# Mutating a minibinder against an XRE family transcriptional regulator

The target is an XRE family transcriptional regulator from a Bacillota bacterium.

Target sequence: MNPLADNNQKLPLWMQELLDKVKSITFLADDEEAVFDRCLMAPVICESPLSYDKLEELDEEDDFTRELGKLVNAKWTGTKRELCEKALLLENTFYKIQAGKRLPGRDTIICLSLALGLNVEEAQRLLGYLGYGLSEHIKRDFIIMYCLDKGKSPMEANFILEKCGLRLLGPND

Starting binder sequence: MTIKETIAMYKYELRRTIVMLPSIRGIIADPSTDGELLEFYKNELKAYKRRRKTAYQLIPEEERKLRAQQ

Predicted starting complex, target first:
């Protein structure tokens, strides 16, 4: 018997429907870290002629800082402290990211995307600047994509992730 | 389950509870939260607070059992 089990409160209908849909889908993995070995075994199709394209990828980090700044200016009308609170992010970390002095982790970009109200396409673009992405075939990412589509906050996403036993968003998780 | 495994499980659940409390408080504080969802999240907050209190009681009890075994 687990004395720390959840209480018996009924979930809101939309949340129960989401959890039922998640249970009905066969995912490749619970999270992005579990797909590492699969990516290593994928065949490489075009090796030699792509070195020039890889140089463009190295420039994406400067483009990330610029794009984030545009999105914050366009999407956020409150204080930077309020944005950080919504994004589950320390103010000092955010200031360093804005200044280009620190690269954010994947979950930091996800939290900012949720807090800024980005849709899935906008979040994928922002993640892509640093070589990250969301996949509907990964359970954790599917839930995050649902939250982006429905305008859920990082805190609301965390509630759903917790109910699924998945890794939570936020610092030190 | 061993005493050590039980302690590890309780500490894991406590850590998740501690992370969840600010998230639930943030949802409750958000003016855009639907009124029906507000009552749901307030009840969840009470449940997470009870879980935290229970973990603070159980972990020392299990640690005492482990020390008595040694």
């Amino acid at each position: 018997m687990n004395p720390l089990a959840d209480n018996n409160q009924k979930l809101p209908l939309w949340m129960q429907e989401l959890l039922d849909k998640v249970k009905s889908i066969t995912f490749l993995a619970d999270d992005e870290e579990a797909v590492f070995d699969r990516c290593l075994m994928a065949p490489v199709i075009c090796e030699s002629p792509l070195s020039y394209d890889k140089l463009e990828e190295l420039d994406e980090e400067d483009d990330f800082t610029r794009e984030l700044g545009k999105l914050v200016n366009a999407k956020w009308t409150g204080t930077k402290r309020e944005l950080c609170e919504k994004a589950l992010l320390l103010e000092n970390t955010f200031y360093k990211i804005q200044a280009g002095k620190r690269l954010p982790g994947r979950d930091t970009i996800i939290c900012l995307s949720l807090a800024l109200g980005l849709n899935v396409e906008e979040a994928q673009r922002l993640l892509g600047y640093l070589g990250y992405g969301l996949s509907e075939h990964i359970k954790r990412d599917f839930i995050i994509m649902y939250c982006l589509d429905k305008g859920k906050s990082p805190m609301e996403a965390n509630f759903i992730l917790e109910k699924c036993g998945l890794r939570l968003l936020g610092p030190n998780d | 389950m061993t005493i050590k495994e039980t302690i590890a499980m309780y500490k894991y659940e406590l850590r998740r509870t501690i992370v969840m409390l600010p998230s639930i408080r943030g949802i409750i504080a958000d003016p855009s939260t639907d009124g029906e969802l507000l009552e749901f999240y307030k009840n969840e907050l009470k449940a997470y607070k009870r879980r935290r209190k229970t973990a603070y009681q159980l972990i020392p009890e299990e640690e005492r059992k482990l020390r008595a075994q040694q």

All structures and binding outcomes here are computational predictions, not measurements.

## Ile18→Gln

The Ile18→Gln variant is predicted to bind the target far better than the starting design. Position 18, in the binder's first helix, makes no stable contact with the target as either isoleucine or glutamine. Elsewhere, binder Asp30 gains a salt bridge with target Lys86, and binder Tyr41 loses its packing against target Phe159.

A polar side chain may suit this position better, but the contacts do not clearly explain so large a gain. This variant becomes the best design so far.

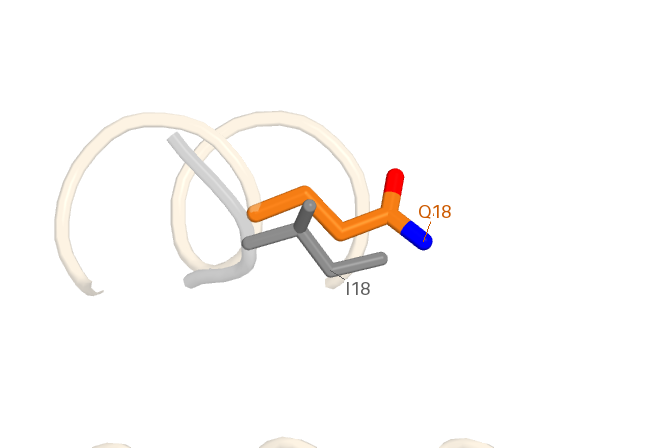
Ile18→Gln, with the old side chain in gray and the new one in orange; target residues, blue in the close-ups, are too distant to appear here. Each close-up shows one of several predicted models, with close polar atoms joined by dashes; a bond that most other predictions lack is treated as absent in the text.

## Leu37→Ile

Predicted affinity with Leu37→Ile is essentially unaltered. Both side chains pack against target Pro12 from the binder's second helix, so this contact seems to tolerate either branching pattern.

Binder Tyr41 regains target Phe159, while the salt bridge from binder Asp30 to target Lys86 disappears. Losing that bridge at no apparent cost suggests it is not the whole reason Gln18 helps. Leu37 stays.

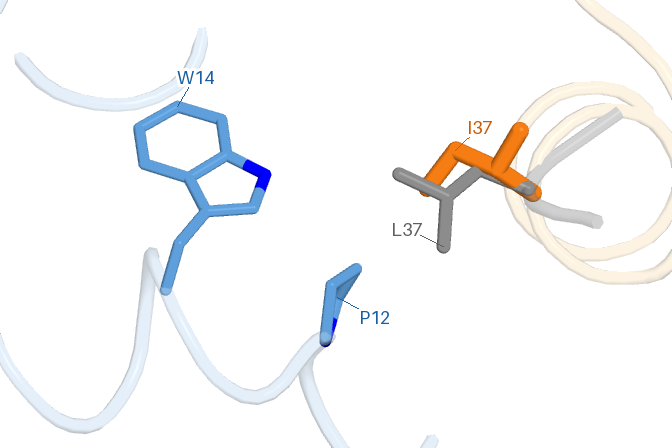
Leu37→Ile beside target Pro12 and Trp14.

## Ile27→Met

Under Ile27→Met, modelled binding is far worse. Isoleucine, in the first helix, rests against target Met155 and Glu156, and methionine reaches the same pair. However, binder Ser23 loses its hydrogen bond to target Asn158, and binder Asp30 loses its salt bridge. The longer, more flexible side chain may disturb how this stretch of the binder sits. The mutation is dropped.

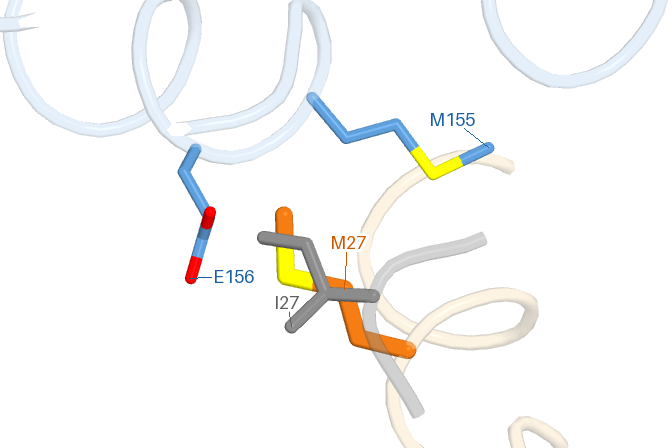
Ile27→Met beside target Met155 and Glu156.

## Ile27→Lys

For Ile27→Lys, the computed call is strongly unfavorable. Where isoleucine packs against target Met155 and Glu156, the lysine variant has no reliable placement from which to read contacts. Lysine could in principle pair with the glutamate, but the site appears to prefer a compact hydrophobic group. Ile27 stays.

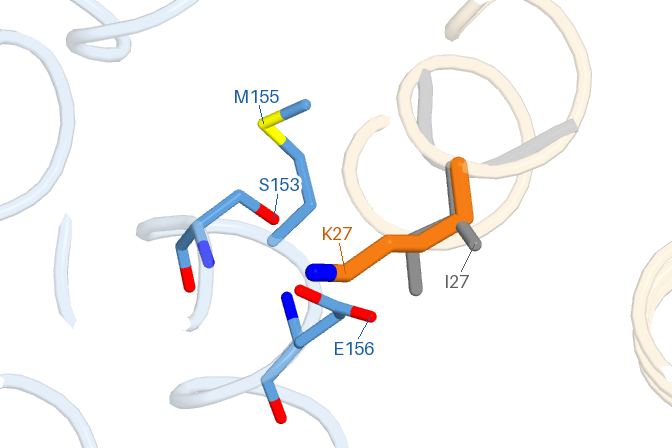
Ile27→Lys, laid onto the earlier design's pose, with target Ser153, Met155 and Glu156.

## Phe40→Met

Variant Phe40→Met is modelled as a severely compromised binder. Phe40, in the second helix, lies against target Gln9, Leu11, Pro12, Met15 and Phe159, and its backbone hydrogen-bonds to Gln9. With methionine, the binding arrangement becomes uncertain.

The broad, rigid ring probably fills the space between these residues in a way that a slender hydrophobic chain cannot. Phe40 is retained.

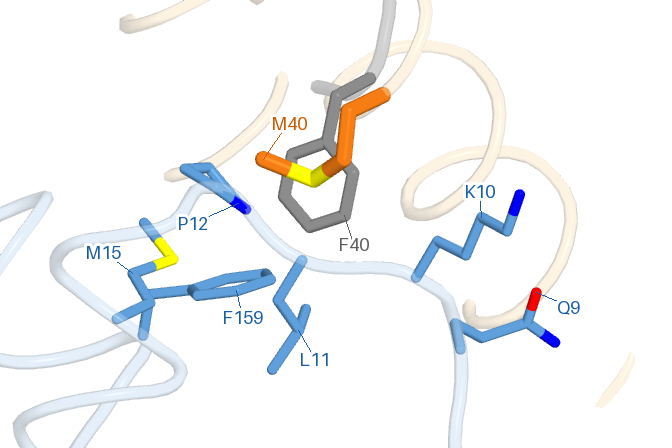
Phe40→Met among target Gln9, Lys10, Leu11, Pro12, Met15 and Phe159.

## Arg16→Ala

Given Arg16→Ala, the binder is expected to bind far worse. From the first helix, Arg16 packs along target Glu162, Gly165 and Leu168 and donates a hydrogen bond to the backbone of Leu166. The alanine variant yields no dependable model of the complex, plausibly because a methyl group supplies neither the reach nor the hydrogen bond. It is discarded.

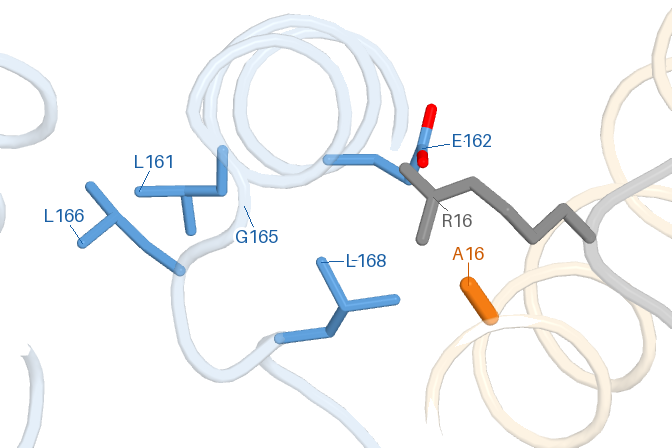
Arg16→Ala near target Glu162, Gly165, Leu166 and Leu168.

## Arg16→Trp

The Arg16→Trp variant is predicted to bind far worse than the best design so far. It cannot be placed on the target with confidence, so what replaces arginine's contacts is unknown. Taken with the alanine result, this suggests that bulk alone is not enough: the site around target Glu162 seems to suit a flexible, positively charged hydrogen-bond donor. Arg16 stays.

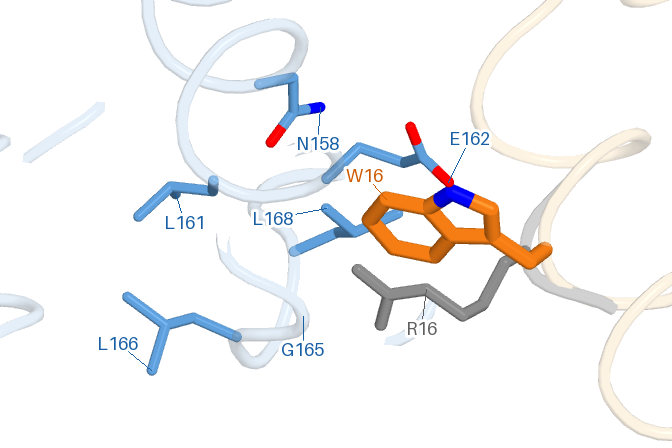
Arg16→Trp, overlaid on the earlier design's pose, near target Asn158, Glu162, Leu166 and Leu168.

## Ile24→His

Predicted affinity with Ile24→His falls sharply. Ile24, in the first helix, leans on target Phe159, whereas the histidine variant settles into no trustworthy pose. A polar ring is probably a poor substitute for an aliphatic side chain against this hydrophobic surface. Ile24 is kept.

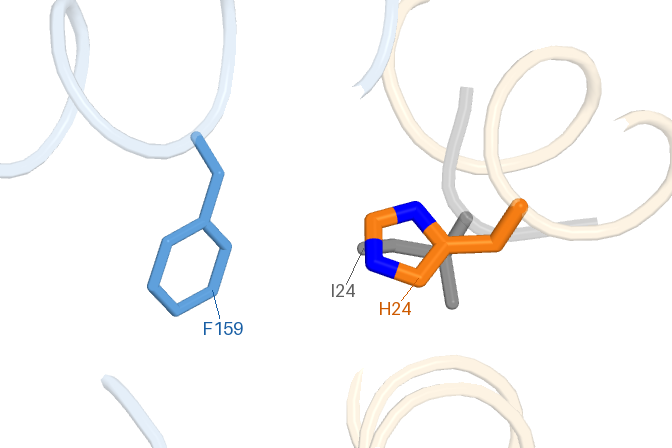
Ile24→His beside target Phe159.

## Arg16→Lys

Under Arg16→Lys, computed binding is worse. Lysine forms a salt bridge with target Glu162 but lacks arginine's packing and its hydrogen bond to the backbone of target Leu166. Binder Asp30 also loses its bridge to target Lys86.

The setback is smaller than with alanine or tryptophan. Positive charge therefore seems to do part of the job, with arginine's broader guanidinium group adding packing and hydrogen bonding. Arginine remains.

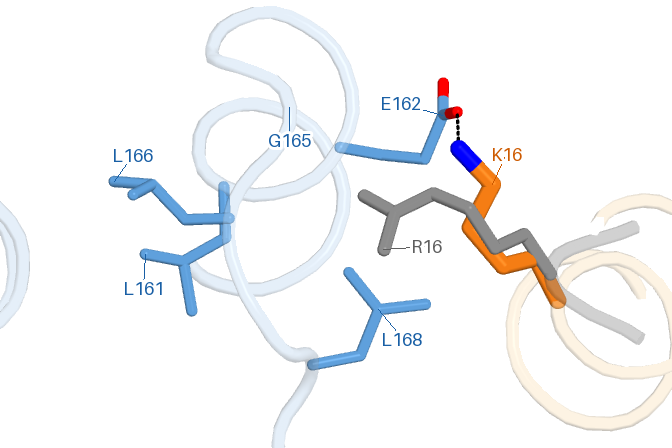
Arg16→Lys near target Glu162, Gly165, Leu166 and Leu168.

## Ile27→Leu

The predicted effect of Ile27→Leu on binding is unfavorable. Leucine keeps the contacts with target Met155 and Glu156. Elsewhere, binder Arg16 gains a hydrogen bond to the backbone of target Glu162, but binder Met9 parts from target Asn2 and the Asp30 salt bridge is lost.

Leucine costs less than methionine or lysine, yet all three trail isoleucine, which suggests that its β-branched shape matters as well as its hydrophobicity. Ile27 stays.

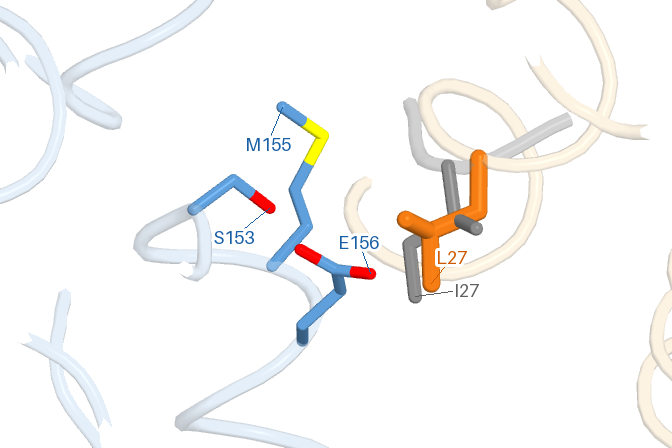
Ile27→Leu with target Ser153, Met155 and Glu156.

## Val19→Arg

Variant Val19→Arg behaves as an improved binder in the prediction. Valine, in the first helix, touches only target Leu168. Arginine keeps that contact, extends to target Asn172 and hydrogen-bonds to the backbone of target Leu169, although binder Arg16 stops packing against Leu168.

The added reach toward the target's C-terminal end likely outweighs that loss. Arg19 joins Gln18 in the best design so far.

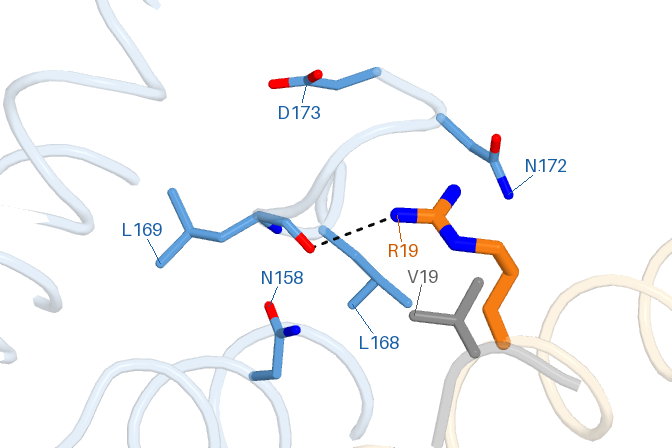
Val19→Arg with target Asn158, Leu168, Leu169, Asn172 and Asp173.

## Ser23→Ile

With Ser23→Ile, the binder is expected to bind better. Serine, in the first helix, touches target Met155 and hydrogen-bonds to Asn158. Isoleucine gives up that bond but packs against target Met155, Asn158, Phe159 and Leu168. Filling this largely hydrophobic patch appears to be worth more than the polar contact.

Changes nearby may also contribute. Binder Arg19 gains packing and a salt bridge with target Glu162, binder Ile24 picks up contact with target Phe159, and binder Glu13 no longer sits close to the like charge of Glu162. Binder Arg16 loses its packing against target Glu162 and Gly165. Ile23 is carried forward with Gln18 and Arg19.

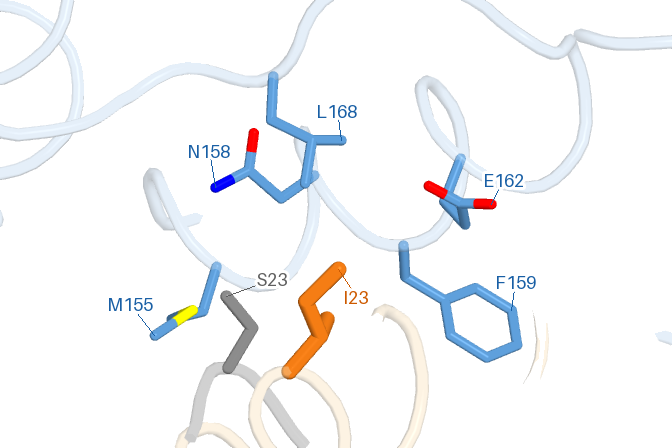
Ser23→Ile among target Met155, Asn158, Phe159, Glu162 and Leu168.

## Arg50→Lys

The Arg50→Lys variant is predicted to bind about as well as the best design so far. Neither residue engages the target consistently from this second-helix position, and the charge is preserved, which fits the neutral result. Arg50 stays.

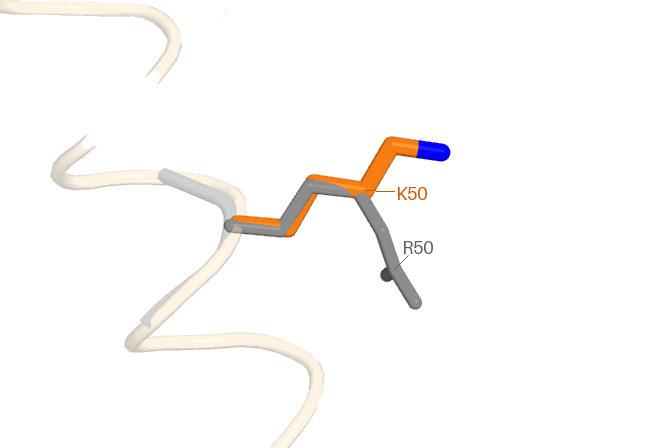
Arg50→Lys, with no target residue near enough to draw.

## Asn43→Gln

Computed affinity with Asn43→Gln is about the same. Asn43, in the second helix, hydrogen-bonds to target Gln9, while the longer glutamine makes no lasting contact. That bond seems dispensable, perhaps because binder Phe40 and Glu44 also hold Gln9. The mutation is not adopted.

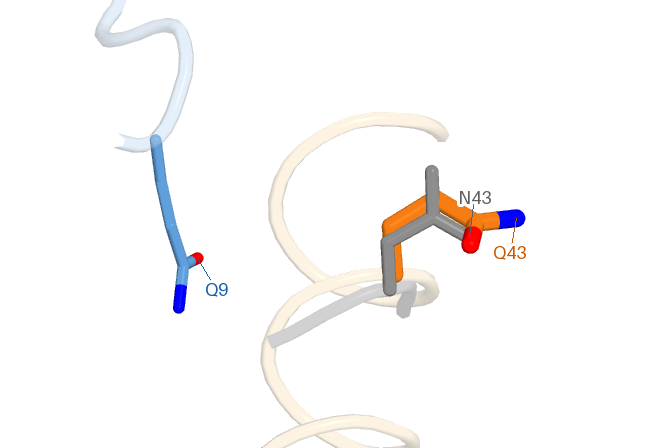
Asn43→Gln beside target Gln9.

## Ala68→Arg

Under Ala68→Arg, predicted binding is largely unaffected. This position lies near the end of the second helix, where neither side chain has a stable target partner. Binder Glu44 gains packing against target Phe159 and loses a hydrogen bond to target Asn7, with no evident net effect. Ala68 stays.

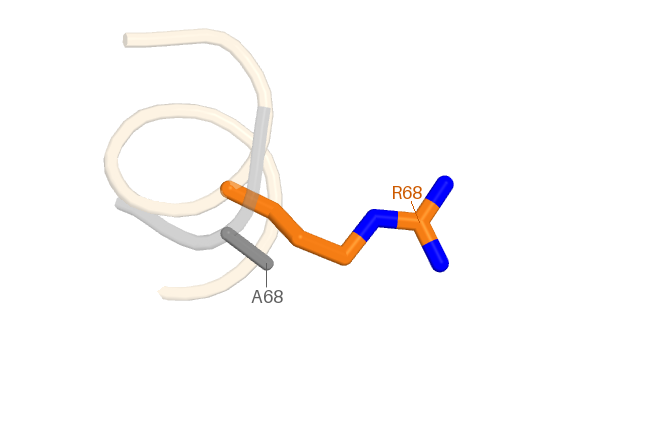
Ala68→Arg, with no target residue close enough to show.

## Ile18→Gln, Val19→Arg and Ser23→Ile together

The best design overall carries these three mutations. It is predicted to bind far better than the starting design, and its interface is modelled with confidence.

Final binder sequence: MTIKETIAMYKYELRRTQRMLPIIRGIIADPSTDGELLEFYKNELKAYKRRRKTAYQLIPEEERKLRAQQ

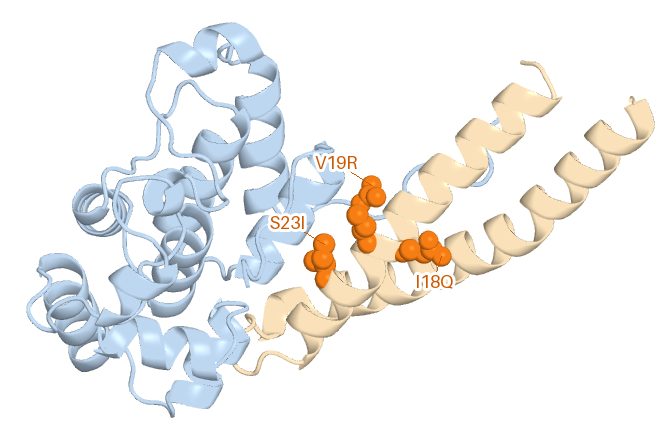
The final complex, with the target in pale blue, the binder in pale orange and the mutated side chains Gln18, Arg19 and Ile23 as orange spheres.

## What this target wants from a binder

The predictions favor well-fitted hydrophobic side chains over target Met155 and Phe159. Isoleucines at binder positions 23, 24 and 27 cover this surface, and the ring of binder Phe40 links it to target Leu11, Pro12 and Met15. Binder position 37 accepts leucine or isoleucine against target Pro12.

Around target Glu162, they favor arginine at binder positions 16 and 19. Both form salt bridges with it in the final model, and Arg16 also hydrogen-bonds to the target backbone. Glutamine is preferred to isoleucine at binder position 18, although no direct contact explains why.

The changes to avoid, by these predictions, are methionine, lysine or leucine at binder position 27, histidine at 24, methionine at 40, and alanine, tryptophan or even lysine at 16. The substitutions tried at 43, 50 and 68 make little computed difference.